# Mutational analysis of a minibinder against a bacterial HicB antitoxin

The target was a bacterial HicB family antitoxin of a type II toxin-antitoxin system.

Target sequence: MSSLHLTADLGFKNEKYHVGLSLVEFEEDNVTIIYSPALDLSGYGYTQSEAKQSFWEALHEFFRYTNNKKTLDKVLKELGWDIKGSKKKPKFNPPKDSDLVSINPLYNEIVNNKSYKVSREDVEFAY

Starting binder sequence: MEKRTLSIDVNDDDDDDDGLTVTIEEKDGYLKITIVLSDPDGNEFQLLIFIFPKTVKITNFQKRLIRRTVEKFIGESGVELVDELLQ

A model of the two together, with the target as the first chain:
């Protein structure tokens, strides 16, 4: 019956969420790289603007895919996120940067061996 | 426009498994690496997209960044395809 179908549709993508993420920017062989340690995603370009565009496209596909498969919470937990609150109104807490730098050898290498900049970005996604 | 694609069947206990496709496409001065999962019904789901400047060789460190993301979200089969395409 159509009411069961409507209930399933109301169960997701009704809410927008915001998280603050640190992004790390560095250059390697004339490629500008923007990296999110909390999501383990990167963007690439000749310039900062191009690398940001590349990063945002990767981020968009990450959320689109994980929401479509209904795996976003599982993937974030495996990345070290803490998800609290109810299933209807979750609160998404990214892992601490110090924890990530300790367990992620690529992030550790960036922090210790490369000239990098850190920026703070507000990321909006539907859940 | 040049396009290279590698595909495998993602196998488990059954022969009717999802397909994993990694495509490198050259477009508008960039290389676009797209990873797509297709199910047995033929539905396609983009998993990850990486976009690189066309004229730059991807460094070993950059490959390691890509491999780490692919391993976490797709697994070893995805890593093998990406490694082959990024040779």
């Amino acid at each position: 019956m159509s009411s069961l179908h409507l209930t399933a549709d109301l169960g997701f993508k009704n809410e927008k969420y915001h998280v603050g993420l640190s992004l790390v920017e560095f250059e390697e062989d004339n490629v500008t790289i923007i990296y999110s340690p909390a999501l383990d995603l990167s963007g690439y370009g000749y310039t900062q603007s191009e690398a940001k565009q590349s990063f945002w496209e990767a981020l968009h596909e990450f959320f689109r895919y994980t929401n479509n498969k209904k795996t976003l919470d599982k993937v974030l937990k495996e990345l070290g996120w803490d998800i609290k609150g109810s299933k209807k109104k979750p609160k998404f807490n990214p892992p601490k940067d110090s924890d990530l730098v300790s367990i992620n050898p690529l992030y550790n290498e960036i922090v210790n061996n490369k000239s990098y900049k850190v920026s703070r970005e507000d990321v909006e996604f539907a859940y | 426009m040049e396009k290279r694609t590698l595909s495998i069947d993602v196998n488990d206990d059954d022969d009717d498994d999802d397909g994993l496709t990694v495509t490198i496409e050259e477009k508008d001065g960039y290389l676009k690496i797209t990873i797509v999962l297709s199910d047995p019904d033929g539905n396609e789901f983009q998993l990850l997209i990486f976009i690189f400047p066309k004229t730059v060789k991807i460094t070993n460190f950059q490959k390691r960044l890509i491999r780490r993301t692919v391993e976490k979200f797709i697994g070893e089969s995805g890593v093998e395809l990406v490694d082959e395409l990024l040779q």

All structures and effects described here were computed, and none rests on a binding measurement.

## 1. Leu37Gln and Phe50Leu

This double mutant ranked higher than the starting design and became the parent. On the binder's third strand, Leu37 had grazed target Tyr65 and Lys69, whereas Gln37 brushed only the lysine. On the fourth strand, Leu50 rested against target Tyr44, as the phenylalanine had. Elsewhere, binder Phe52 and Leu65 gained contact with target Val31 and Ile33, respectively, while binder Phe45 left target Tyr65. These exchanges did not clearly explain the gain or assign it to either mutation.

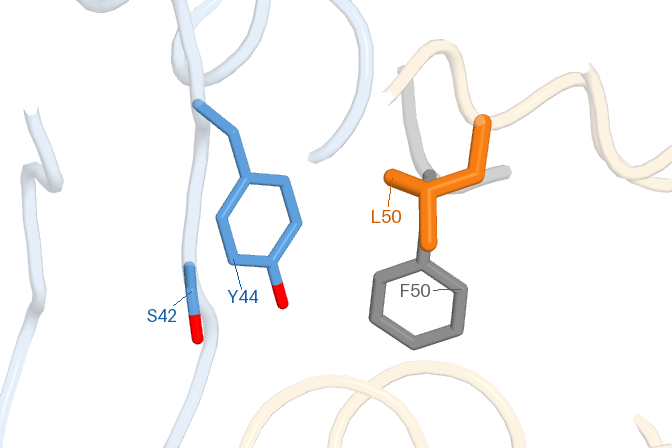
Phe50Leu beside target Ser42 and Tyr44, with the old side chain in gray, the new one in orange and target residues in blue. Only one of the repeated predictions is pictured each time, with dashes for its possible hydrogen bonds; a bond that most other predictions lack is treated as absent in the text.

## 2. Tyr30Ile and Leu48Met

Together, Tyr30Ile and Leu48Met were predicted to weaken binding. Binder Tyr30, on the third strand, had lain against target Tyr46 and Glu50 and hydrogen-bonded to the glutamate. Isoleucine, shorter and without a hydroxyl, only skimmed Tyr46. Met48, on the fourth strand, lost the leucine's faint contact with target Glu61, and binder Pro53 drew away from target Tyr44 and Gly45. The parent was retained.

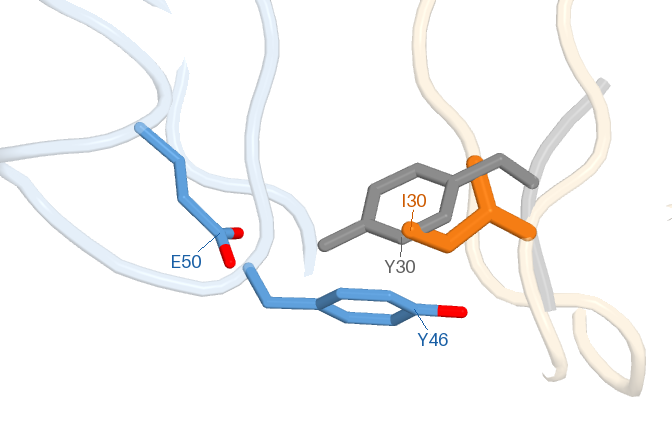
Tyr30Ile with target Tyr46 and Glu50.

## 3. Leu65Met and Ile66Trp

Predicted affinity decreased with Leu65Met and Ile66Trp, both in the binder's helix, and neither was kept. Met65 preserved contacts with target Ile33, Tyr35 and Leu106 but exchanged Tyr44 for Phe26. Trp66 still lay against target Tyr44, although the backbone hydrogen bond made by Ile66 disappeared. The bulky indole may have fitted poorly, but its effect could not be separated from that of the methionine.

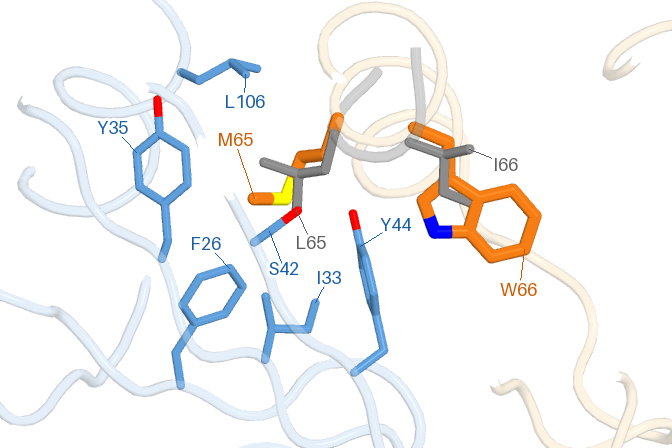
Leu65Met and Ile66Trp among target Phe26, Ile33, Tyr35, Ser42, Tyr44 and Leu106.

## 4. Tyr30Val and Ser38Ile

The mutant carrying Tyr30Val and Ser38Ile ranked lower than the parent and was discarded. Val30 lost the tyrosine's contacts with target Tyr46 and Glu50, while position 38, on the same strand, had no persistent target partner before or after. Both aliphatic replacements of Tyr30 thus accompanied a decline, suggesting that a long aromatic side chain suited this site, although neither was examined alone.

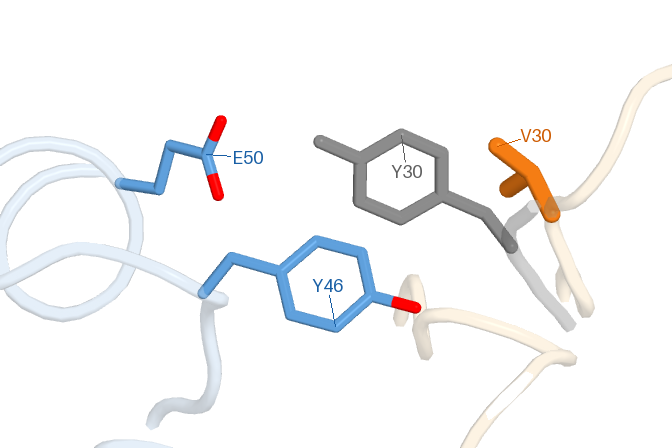
Tyr30Val with target Tyr46 and Glu50.

## 5. Val56Met

Val56Met was predicted to strengthen binding greatly, and this mutant became the parent. Val56, in the loop preceding the binder's helix, had made no lasting contact in the previous parent. Met56 reached target Val31 and Tyr44 and formed a backbone hydrogen bond with Tyr46. Its longer, flexible side chain probably filled a hydrophobic patch that valine covered poorly. The binder also repositioned, gaining a salt bridge from its Lys32 to target Glu57 and a hydrogen bond from its Glu44 to target Tyr65.

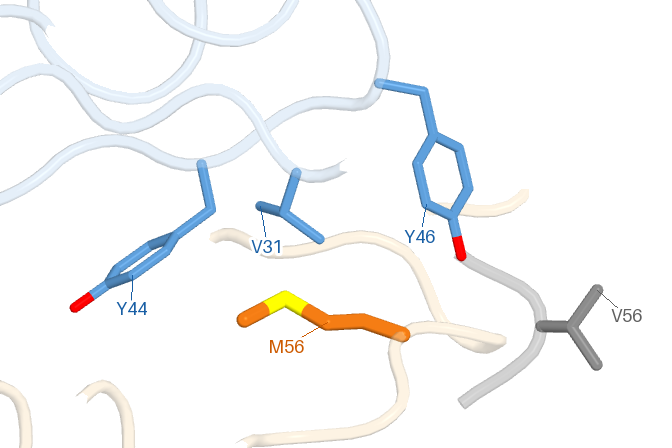
Val56Met with target Val31, Tyr44 and Tyr46, the old binder superimposed on the new pose.

## 6. Thr59Tyr and Phe61Lys

The combination of Thr59Tyr and Phe61Lys was predicted to be severely damaging and was rejected. In the parent, binder loop residue Thr59 had touched target Asp29 and hydrogen-bonded to Glu28. Phe61, early in the binder's helix, had nestled among target Phe26, Glu28, Leu106, Glu109, Ile110 and Lys114. The mutant could not be placed reliably on the target, so its contacts were unknown. Introducing a charge into a partly hydrophobic pocket was a plausible cause, as was crowding by the tyrosine.

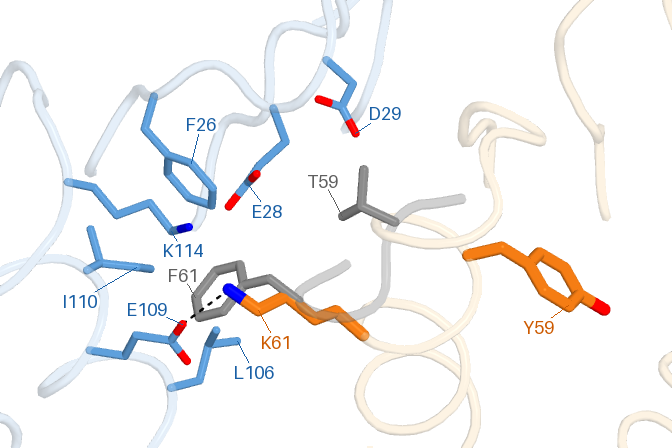
Phe61Lys and Thr59Tyr with target Phe26, Glu28, Asp29, Leu106, Glu109, Ile110 and Lys114.

## 7. Leu65His

Leu65His was predicted to be tolerated, with no clear change in rank, and the parent stayed. In the binder's helix, histidine kept the contact with target Leu106 and traded Tyr35 for a hydrogen bond to Asp40. The site therefore appeared to accept either hydrophobic or polar contact. The binder also moved, and its Tyr30 lost the hydrogen bond to target Glu50, which was apparently dispensable in this arrangement.

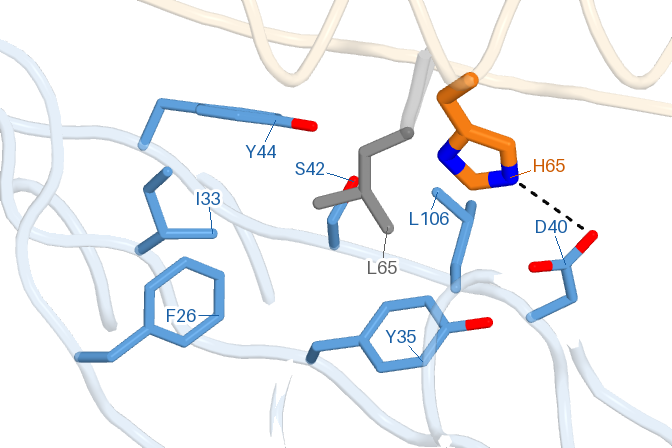
Leu65His among target Phe26, Ile33, Tyr35, Asp40, Ser42, Tyr44 and Leu106.

## 8. Gln37Ile

Predicted affinity decreased sharply with Gln37Ile, so glutamine was retained. Gln37 had no consistent target partner in this parent, and Ile37 merely grazed target Tyr65, leaving local contacts unable to explain the decline. The binder did settle differently, losing the links from its Lys32 to target Glu57 and from its Glu44 to target Tyr65. The effect may therefore have been indirect.

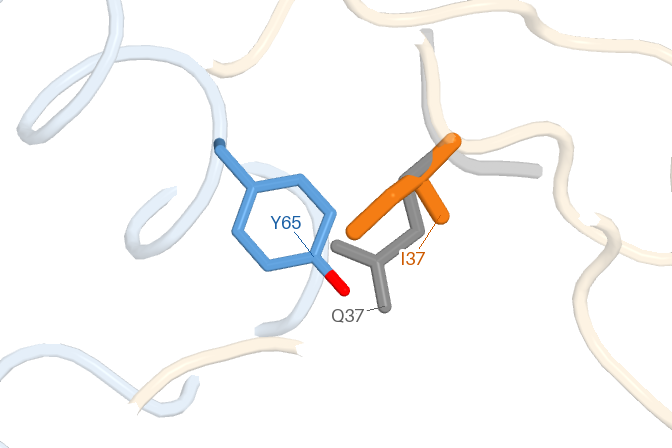
Gln37Ile near target Tyr65, the old binder superimposed on the new pose.

## 9. Phe45Tyr and Phe73Tyr

The mutations Phe45Tyr and Phe73Tyr were jointly predicted to be advantageous, and both were carried forward. Position 45, on the binder's fourth strand, kept its backbone hydrogen bond to target Thr71. Tyr73, in the helix, preserved the ring's contacts with target Phe62 and Leu79 and added a hydrogen bond to the backbone of Leu39. A hydroxyl finding a partner beside a hydrophobic patch offered a plausible explanation, although neither mutation was isolated.

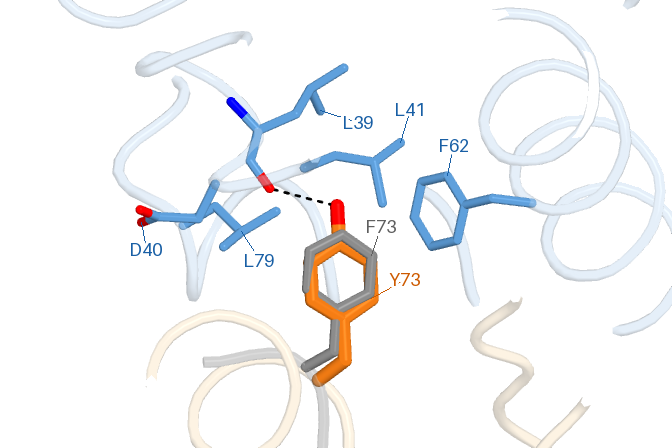
Phe73Tyr with target Leu39, Asp40, Leu41, Phe62 and Leu79.

## 10. Thr34Met and Gln46Leu

With Thr34Met and Gln46Leu, the design ranked about level with the parent, which was kept. Met34, on the third strand, reached target Tyr65, where threonine had lacked a partner. Leu46, on the fourth, met target Phe62, Tyr65 and Thr66 in place of the glutamine's Val75. However, the binder shifted and its Tyr30 left target Gly45 and Glu50, possibly offsetting the added hydrophobic contact.

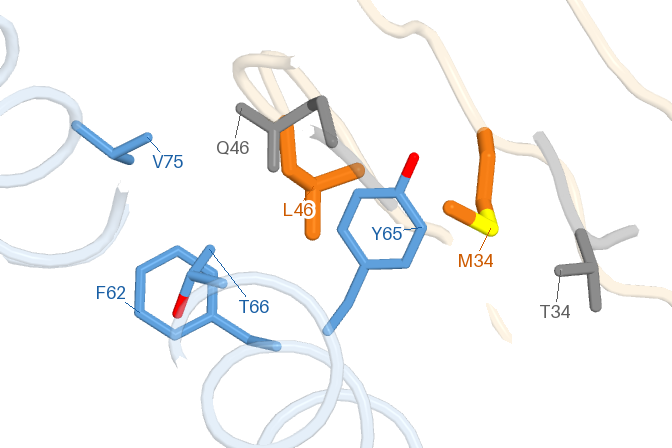
Gln46Leu and Thr34Met with target Phe62, Tyr65, Thr66 and Val75.

## 11. Thr55Asp and Asn60Ser

Thr55Asp and Asn60Ser left predicted affinity essentially unchanged and were not adopted. In the binder's loop, Asp55 still hydrogen-bonded to target Tyr46, although the threonine's backbone bond was lost. Helix position 60 did not engage the target as either residue. Both sites seemed to accept another small polar side chain.

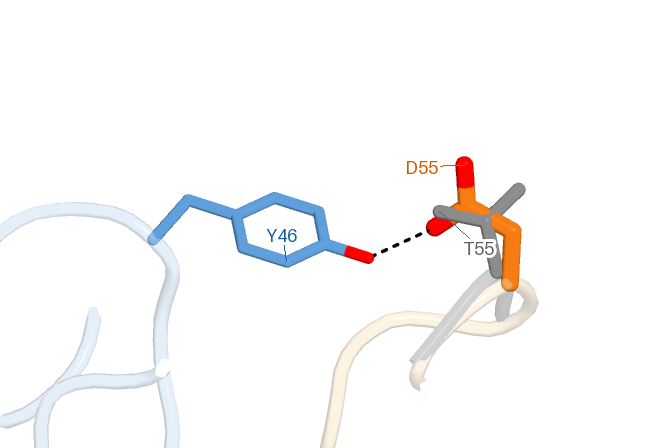
Thr55Asp beside target Tyr46.

## 12. Glu44Tyr

Glu44Tyr was predicted to weaken binding and was set aside. The binder's loop glutamate had hydrogen-bonded to target Tyr65. Its replacement instead leaned against target Lys74 and hydrogen-bonded to Glu78. These new contacts apparently did not compensate for removing a carboxylate from this lysine-rich part of the target.

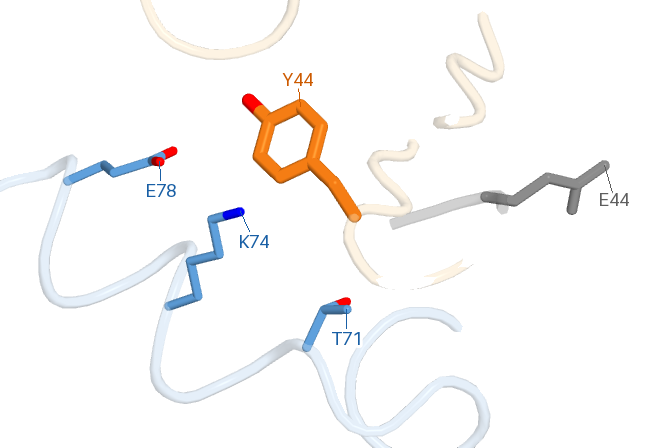
Glu44Tyr with target Thr71, Lys74 and Glu78, the old binder superimposed on the new pose.

## 13. Pro53Lys

The Pro53Lys mutant ranked far lower, leaving the parent in place. Pro53, at the end of the binder's fourth strand, had fitted against target strand residues Tyr44 and Gly45 and the adjoining Tyr46. Lysine gave up these contacts for a salt bridge with target Glu50, and the binder was displaced. The compact, rigid ring probably provided a close fit that a flexible charged chain could not replace.

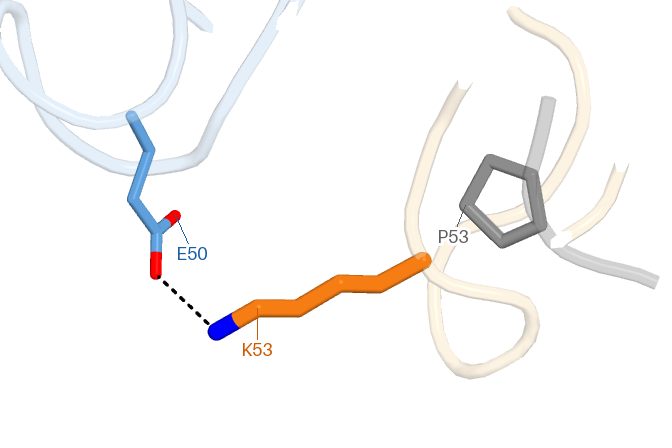
Pro53Lys with target Glu50, the old binder superimposed on the new pose.

## 14. Gln46Leu and Ile49Leu

Pairing Gln46Leu with Ile49Leu was predicted to be tolerated but brought no advantage, so the parent remained. On the fourth strand, Leu46 again exchanged target Val75 for Phe62, Tyr65 and Thr66. Leu49 retained target Ala58 and Glu61 and added Leu41 and Phe62. Binder Tyr30 slid from target Gly45 and Glu50 to Ser54 and Glu57, suggesting that contact had been redistributed along the target helix without net benefit.

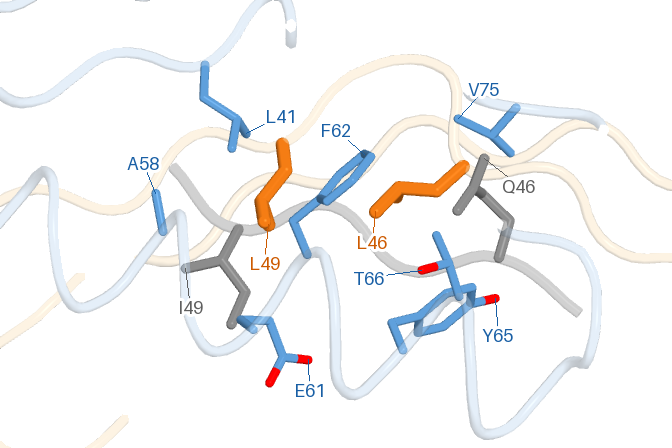
Ile49Leu and Gln46Leu with target Leu41, Ala58, Glu61, Phe62, Tyr65, Thr66 and Val75.

## 15. Gln46Leu

Alone, Gln46Leu ranked alongside the parent and was not retained. Leucine left target Val75 for Phe62 and Tyr65, and binder Tyr30 again lost target Gly45 and Glu50 as the binder moved. This mutation was thus sufficient to cause a rearrangement, and its neutrality implied that the accompanying Thr34Met and Ile49Leu had contributed little.

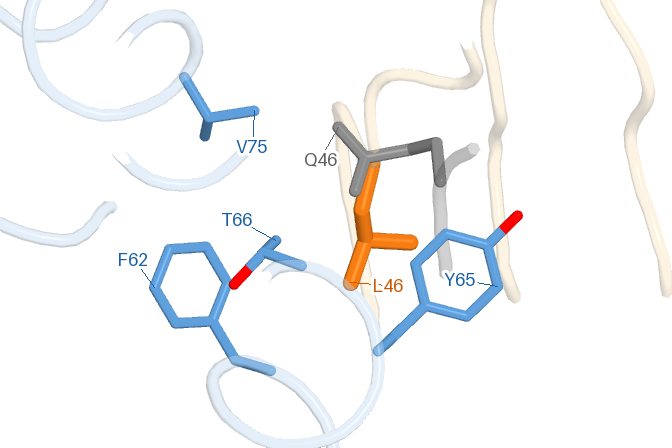
Gln46Leu with target Phe62, Tyr65, Thr66 and Val75.

## 16. Leu47Met and Pro53Ala

Leu47Met with Pro53Ala was predicted to be strongly damaging, and the parent was kept. On the fourth strand, Met47 lost the leucine's contacts with target Glu61 and Tyr65. Ala53 only brushed target Tyr44, no longer reaching Gly45 or Tyr46, and the binder changed position. The result agreed with a need for proline at position 53, although Met47 may have shared responsibility.

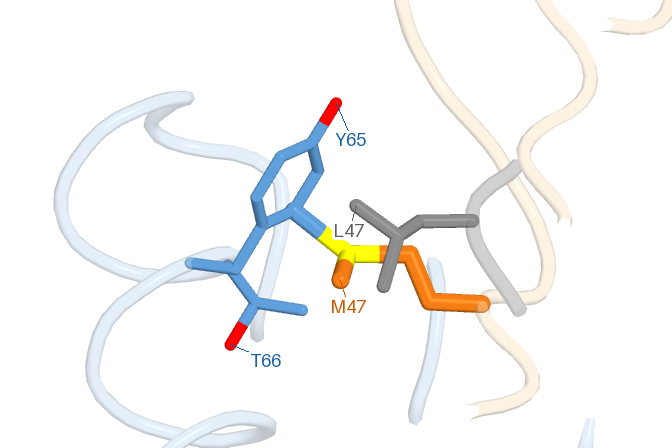
Leu47Met with target Tyr65 and Thr66, the old binder superimposed on the new pose.

## 17. Leu50Asn

Predicted affinity decreased steeply with Leu50Asn, which was not kept. Asn50 touched target Tyr44, whereas Leu50 had no stable target contact in this parent. Meanwhile, the links from binder Lys32 to target Glu57 and from binder Glu44 to target Tyr65 were lost. Since phenylalanine and leucine had both been accommodated, this strand position may have needed a hydrophobic residue, perhaps to support the binder's own fold.

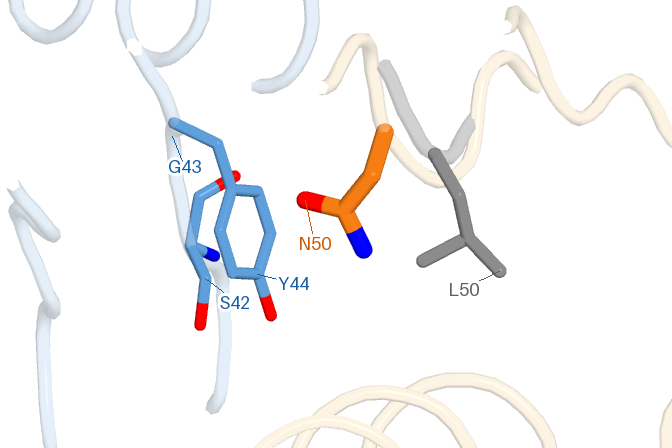
Leu50Asn beside target Ser42, Gly43 and Tyr44.

## Final design and requirements of the target

The best design was mutant 9, which carried Leu37Gln, Phe45Tyr, Phe50Leu, Val56Met and Phe73Tyr. It ranked far higher than the starting design, and its interface was predicted with confidence.

Final binder sequence: MEKRTLSIDVNDDDDDDDGLTVTIEEKDGYLKITIVQSDPDGNEYQLLILIFPKTMKITNFQKRLIRRTVEKYIGESGVELVDELLQ

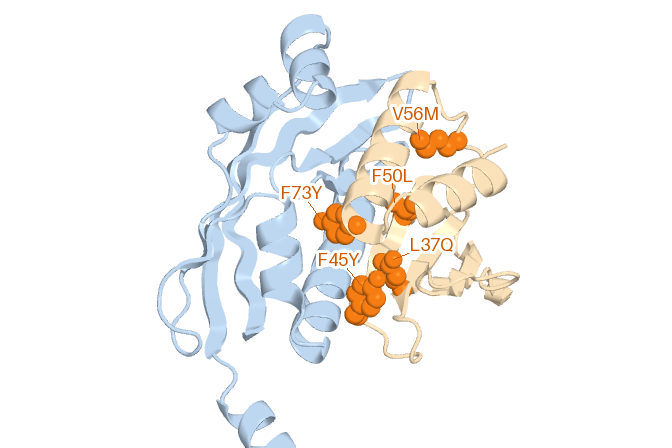
The final complex, with the target in pale blue, the binder in pale orange and side chains differing from the start as orange spheres.

The predictions favored close nonpolar contact with the target's strands around Val31 and Tyr44, supplied by binder Pro53 and the long side chain of Met56. In the binder's helix, they favored aromatic residues: Phe61 beside target Phe26, Leu106 and Ile110, and Tyr73 against target Phe62 and Leu79, although the evidence for both came from double mutants. Binder Leu47 and Ile49 covered the target helix between Ala58 and Tyr65.

Polar contacts complemented these patches. The predictions favored binder Glu44 near target Tyr65 and, less certainly, Tyr30 near target Glu50 and Thr59 near target Glu28. Binder Lys32, Arg64 and Arg68 formed salt bridges with target Glu57, Glu109 and Asp40, respectively, but were never mutated. Binder positions 46, 55, 60 and 65 allowed some variation.

The predictions argued against replacing binder Pro53, placing isoleucine at position 37, asparagine at 50 or tyrosine at 44, or combining tyrosine at 59 with lysine at 61. Overall, they favored filling hydrophobic gaps and adding hydrogen bonds while preserving the existing fit, since new contacts gained at the expense of old ones often brought no benefit.